Designing a minibinder for ribosome hibernation promoting factor

A phenylalanine stands out from a strand of ribosome hibernation promoting factor, our target, in a site that extends to a neighbouring helix bearing lysines. All structures and binding outcomes here come from computation, with nothing measured.

Target sequence: MQITIRGHHLSITPAIEENIRDRFTQMTKHIDQVNSMQVKLSKDHQLDKRSKKGSANHIAEAIVRLPGIELFAQASADDMYNAITKLTDKLKRQLDKHRKMQLDYQPMEILAT

Starting binder, 63 residues: QEISDDDLRAIAFYVRRAKNDNEFRYYMILVLDDDEIAKYNERELRRAMRRFRREIRERGLDQ

Here is the predicted structure of the unmutated complex.
């Protein structure tokens, strides 16, 4: 399973890449079919903000492609690692809801038996 | 509005893909908390969808 990671006007450090890879692998470890995942990181440089510090200028977004649906989330924080954490939390919530709604059309007898 | 800017971006992505109100409702369930979804009846969901489509158009996210 391949995770594509792109930076928009920033360099992707090995530490950031490792963090993304670890969190996205954990997020999808119980999902049978993930076709692809694309992650895009952006940083809003000081040029957009006048003298304001601590702004949520780190942006992480992703598309998770599943059979029959594409999921999208975006998160912003004042630190890229926090933005990535928020992103995976949002995607995990959507993934869990999607799985729950599909299971509601089918008997869930495997775990209850 | 209770929806954050980041969640609005996700809704914009889903609005462009939704072909009808049922698909839009499905995507709203994915993005919004259960408490927020419970606030929307069918009329309020249609009004929210029209509002989001207008905002997407105003921001030029729709060619």
């Amino acid at each position: 399973m391949q995770i594509t990671i792109r930076g928009h006007h920033l360099s992707i450090t090995p530490a950031i890449e490792e963090n993304i890879r670890d969190r996205f692998t954990q997020m999808t470890k119980h999902i049978d079919q993930v076709n692809s995942m694309q992650v895009k990181l952006s940083k809003d440089h000081q040029l957009d903000k006048r003298s304001k510090k601590g702004s949520a200028n780190h942006i992480a977004e992703a598309i998770v492609r599943l059979p029959g649906i594409e999921l999208f989330a975006q998160a912003s924080a004042d630190d890229m690692y926090n933005a990535i954490t928020k992103l995976t939390d949002k995607l995990k919530r959507q993934l869990d809801k999607h799985r729950k709604m599909q299971l509601d059309y089918q008997p869930m007898e495997i775990l209850a038996t | 509005q209770e929806i954050s800017d980041d969640d609005l971006r996700a809704i914009a992505f889903y609005v462009r893909r939704a072909k009808n109100d049922n698909e839009f409702r499905y995507y709203m369930i994915l993005v919004l908390d259960d408490d927020e979804i419970a606030k929307y009846n069918e009329r309020e969901l249609r009004r929210a969808m029209r509002r989001f489509r207008r905002e997407i158009r105003e921001r030029g996210l729709d060619q």

The binder's first helix lies along the target's strand around Phe72, while its second meets the target's helix around Lys97. Each step makes replacements in the parent sequence, meaning the best binder so far, and is compared with it.

Q: What happens when the binder changes Phe13 to Tyr in its first helix and Tyr26 to Phe in its second?

A: The design is predicted to bind worse, so the parent stays. Tyr13 gains a hydrogen bond to the target's Glu70 but leaves Ile63. Phe26, lacking a hydroxyl, loses the hydrogen bond to the target's His98, though it adds contact with Ile69 and Ile110. Either loss could be responsible.

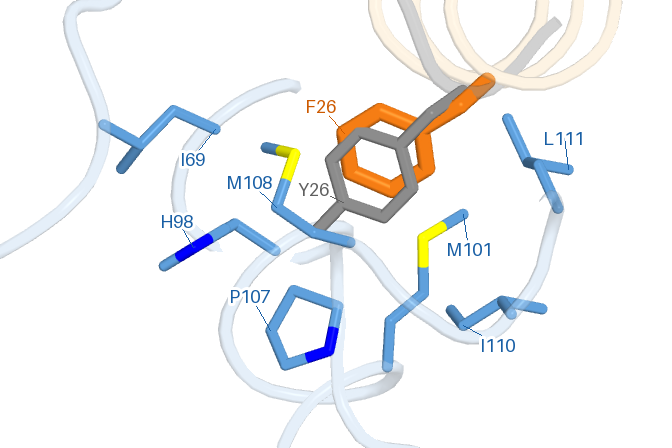
Binder Tyr26 to Phe near target Ile69, His98 and Met101, with the old side chain gray, the new one orange and target residues blue. Dashes in these pictures mark polar contacts in a single prediction; some don't hold up in repeat predictions, and the text doesn't count them.

Q: What about Glu2 to Leu near the binder's N-terminus, with Ile37 to Leu in its third helix?

A: Predicted affinity is higher, and both replacements are kept. Position 2 stays off the target, and Leu37 only brushes the target's Lys97. The binder's Asp34, however, gains a salt bridge to that lysine, which suggests an indirect benefit from one or both replacements.

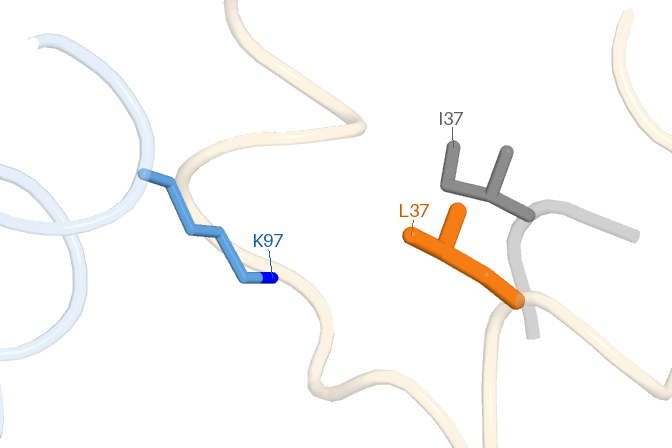
Binder Ile37 to Leu beside target Lys97.

Q: How does the binder respond to Asp5 to Glu in the first helix, with Leu37 to Pro?

A: Predicted affinity is about the same, and neither is adopted. Position 5 has no lasting contact either way. Pro37 loses the faint touch on the target's Lys97, so that touch probably matters little.

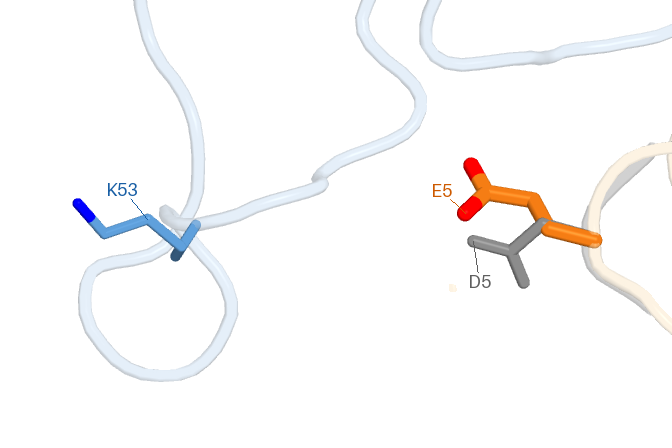
Binder Asp5 to Glu near target Lys53.

Q: Suppose the binder changes Arg17 to Asn in the first helix and Tyr27 to Met in the second?

A: This pair is predicted to bind worse and is dropped. Short, neutral asparagine cannot keep the arginine's salt bridge to the target's Glu70, while Met27 rests against Ile69 as the tyrosine does. The lost charge pair is a plausible cause, though the methionine may contribute.

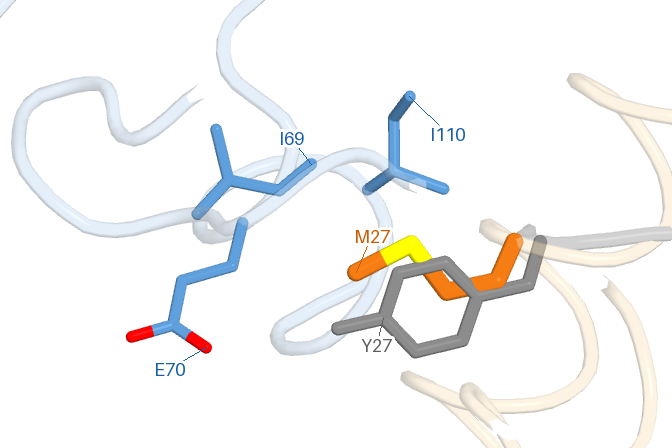
Binder Tyr27 to Met near target Ile69, Glu70 and Ile110.

Q: What follows from Asp7 to Glu in the binder's first helix, with Lys19 to Trp in the loop after it?

A: Predicted affinity is far lower, and the parent stands. Glu7 keeps the charge but loses the salt bridge to the target's Lys90. The binder's Asp6 takes over that lysine and gives up its hydrogen bonds to Ser76, while its Leu30 leaves Gln94. Side chain length may be critical at position 7, but Trp19, though it makes no lasting contact, could share the blame.

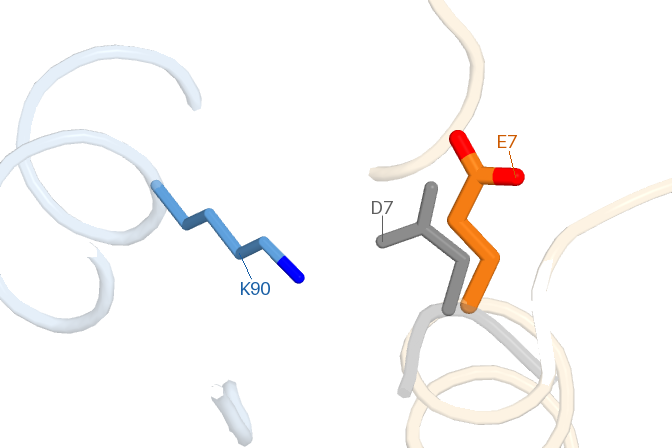
Binder Asp7 to Glu beside target Lys90.

Q: And Asp33 to Pro alone, in the loop after the binder's second helix?

A: The design is predicted to bind better and becomes the parent sequence. Asp33 grazes the target's Arg93 and Lys97, and Pro33 grazes only Lys97, so contacts do not explain the gain. Proline restricts the backbone and may steady this loop, where the binder's Leu32 accepts a backbone hydrogen bond from Lys97.

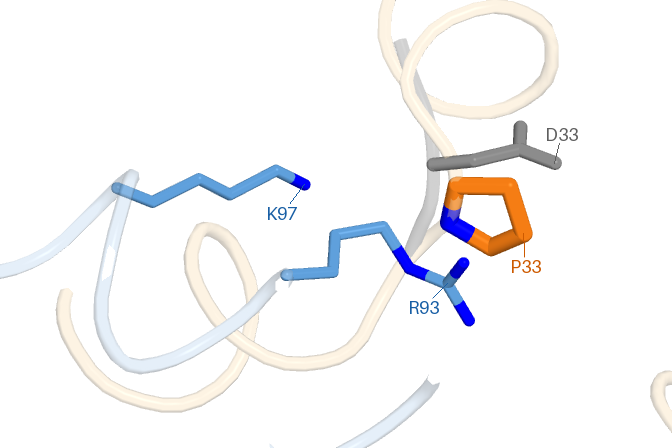
Binder Asp33 to Pro near target Arg93 and Lys97.

Q: What does Asp6 to Thr do in the binder's first helix?

A: It lowers predicted affinity and is not kept. Asp6 hydrogen bonds to the target's Gln74 and to both the side chain and backbone of Ser76. Thr6 bonds to Lys90 and the Gln74 backbone instead, leaving Ser76. A carboxylate, with its two accepting oxygens, seems better suited to this polar stretch of strand.

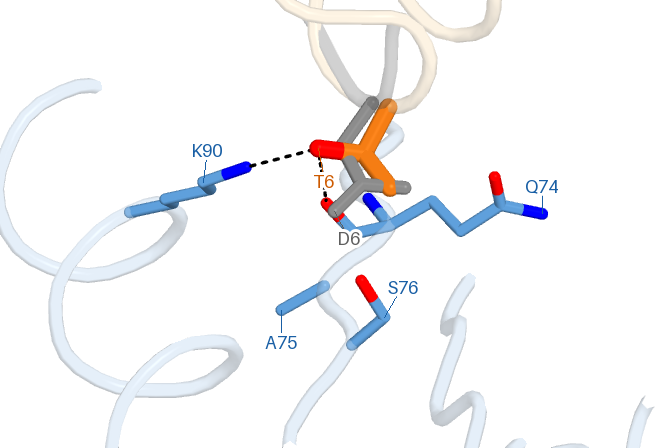
Binder Asp6 to Thr among target Gln74, Ala75, Ser76 and Lys90.

Q: How does Lys19 to Met fare, in the loop between the binder's first two helices?

A: The variant is predicted to bind worse and is set aside. Neither residue holds on to the target, and the binder's Leu30 even gains a backbone hydrogen bond to Lys97, so the interface offers no explanation. Both hydrophobic residues tried at position 19 appear in poorer designs, so the loop may prefer a polar one.

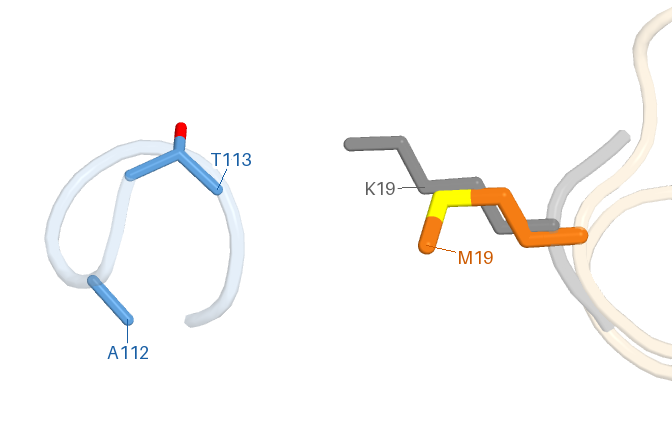
Binder Lys19 to Met near target Ala112 and Thr113.

Q: What is the effect of Leu30 to Val in the binder's second helix?

A: The design is predicted to bind far worse, and leucine stays. Leu30 nestles against Gln94, Lys97 and His98 on the target's helix, whereas valine reaches only Gln94. One carbon shorter and branched close to the backbone, valine probably leaves this space underfilled.

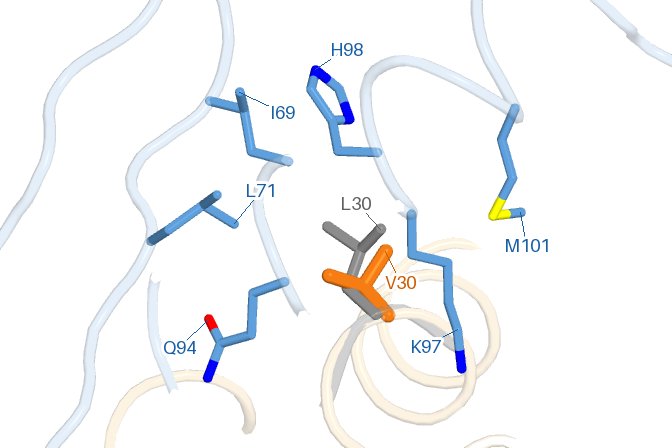
Binder Leu30 to Val facing target Gln94, Lys97, His98 and Met101.

Q: What comes of Ile11 to Leu with Phe13 to Trp, both in the binder's first helix?

A: Predicted affinity is higher, and both enter the parent sequence. Trp13 lies against the target's Ile63 and Phe72, as phenylalanine does, and its larger ring system may cover that hydrophobic patch more fully. Position 11 stays off the target, but leucine favors helices more than isoleucine does, so either replacement could be helping.

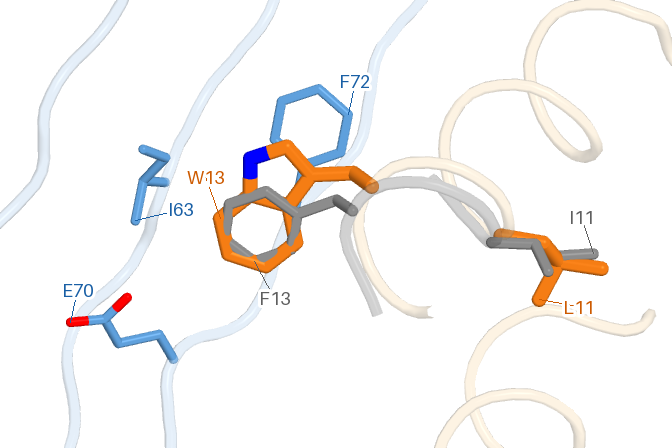
Binder Phe13 to Trp and Ile11 to Leu, with target Ile63, Glu70 and Phe72.

Q: What if the binder changes Ile3 to Leu near its N-terminus and Ile29 to Tyr in the second helix?

A: The result is predicted to bind worse, and both are discarded. Position 3 remains out of contact. Tyr29 keeps the isoleucine's contacts with the target's Lys97 and Met101 and adds packing and hydrogen bonding with Lys97, but the binder's Leu30 loses Met101. The ring may unsettle its neighbour, although Leu3 cannot be ruled out.

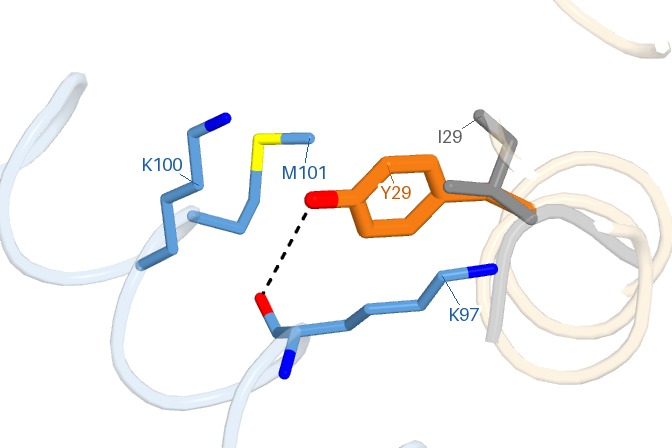
Binder Ile29 to Tyr near target Lys97, Lys100 and Met101.

Q: How does Asp5 to Glu do when paired with Lys39 to Gly in the binder's third helix?

A: Predicted affinity is essentially unchanged, so the parent remains. Glu5 just reaches the target's Arg50, and position 39 is out of contact before and after. Both appear peripheral.

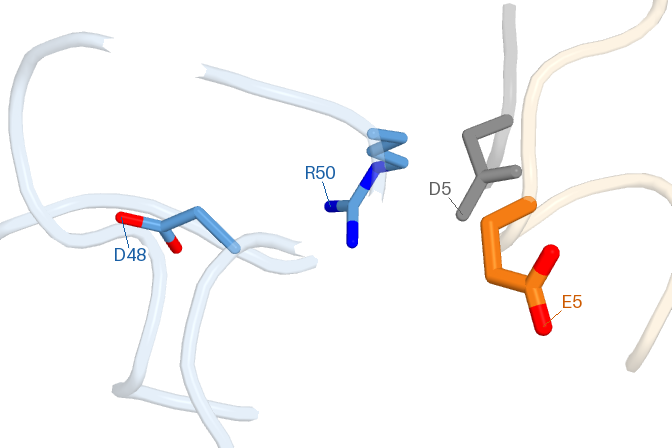
Binder Asp5 to Glu near target Asp48 and Arg50.

Q: What about Asn22 to Arg with Met28 to Phe, both in the binder's second helix?

A: The design is predicted to bind about as well, and neither is retained. Neither position engages the target, old or new. The binder's Leu30 adds a backbone hydrogen bond to Lys97, without evident benefit.

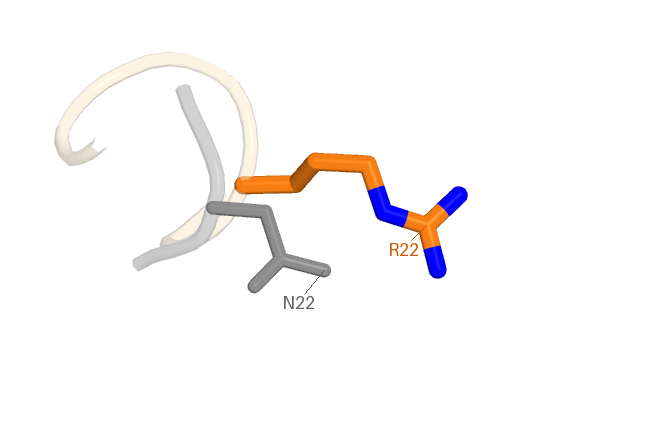
Binder Asn22 to Arg, with no target residue close enough to draw.

Q: And Asn22 to Arg with Leu45 to Phe, in the binder's fourth helix?

A: Predicted affinity stays roughly level, and the parent is kept. Arg22 skims the target's Ile110, while neither residue at position 45 makes lasting contact. So light a touch seems to add little.

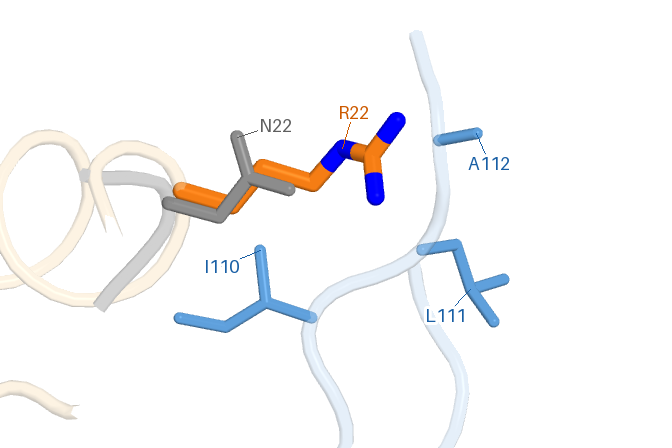
Binder Asn22 to Arg near target Ile110, Leu111 and Ala112.

Q: What happens with Ser4 to Gln just before the binder's first helix, plus Pro33 to Leu?

A: This design is predicted to bind worse and goes no further. Position 4 grazes the target's Lys90 either way. Leu33 trades a light touch on Lys97 for packing against Arg93, and the binder's Asp6 stops packing against Ser76. Losing proline's rigidity would fit the earlier result at position 33, but serine often caps the start of a helix, and its loss may matter too.

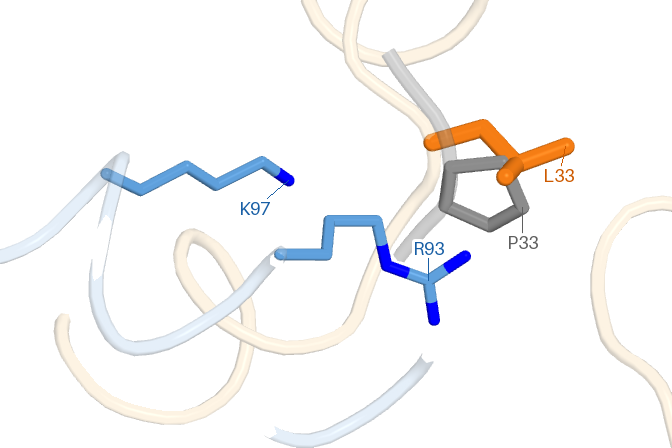
Binder Pro33 to Leu near target Arg93 and Lys97.

Q: What does the binder make of Arg17 to Met together with Leu30 to Val?

A: Predicted affinity is far lower, and both are rejected. Uncharged Met17 loses the salt bridge to the target's Glu70. Val30 again holds only Gln94, giving up Lys97, His98 and Met101. Valine alone causes a large predicted drop, so it may explain much of this one.

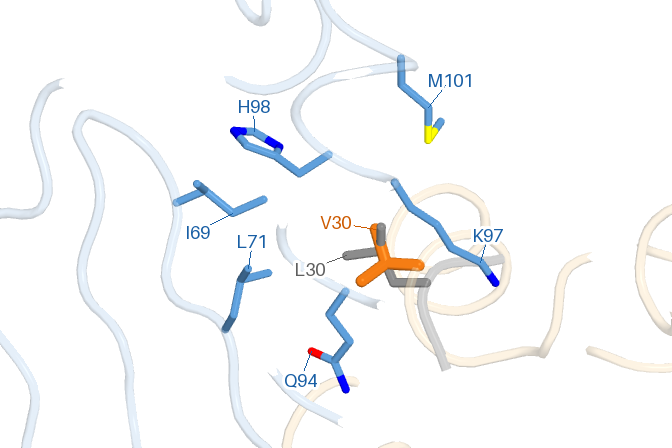
Binder Leu30 to Val opposite target Gln94, Lys97, His98 and Met101.

The best design carries Glu2 to Leu, Ile11 to Leu, Phe13 to Trp, Asp33 to Pro and Ile37 to Leu. It is predicted to bind far better than the start, with a confidently modelled interface.

Final binder: QLISDDDLRALAWYVRRAKNDNEFRYYMILVLPDDELAKYNERELRRAMRRFRREIRERGLDQ

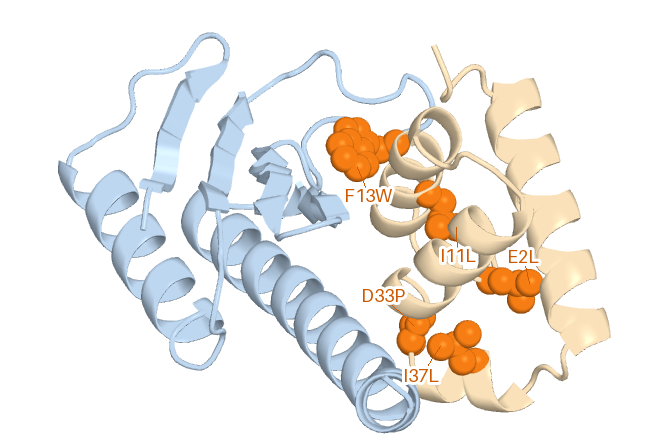
The final complex, with the target pale blue, the binder pale orange and side chains that differ from the start as orange spheres.

What, then, does this target want? Along its strands, the predictions favor a large aromatic at binder position 13, covering Ile63 and Phe72, flanked by polar anchors: Asp6 for the target's Gln74 and Ser76, Asp7 for Lys90, and Arg17 for Glu70. The binder's Tyr14, never varied, hydrogen bonds to the Phe72 backbone and Gln94.

Along the target's helix, they favor leucine at binder position 30, filling the space by Gln94, Lys97, His98 and Met101, with Tyr26 bonding to His98. The target's Lys97 is held by the backbone of binder residues 29 and 32 and by Asp34, with proline preferred at 33.

The predictions argue most clearly against valine at binder position 30, threonine at 6 and methionine at 19. Lengthening Asp7, neutralizing Arg17, removing the Tyr26 hydroxyl and enlarging Ile29 also look unfavorable, though each is tested only alongside another replacement.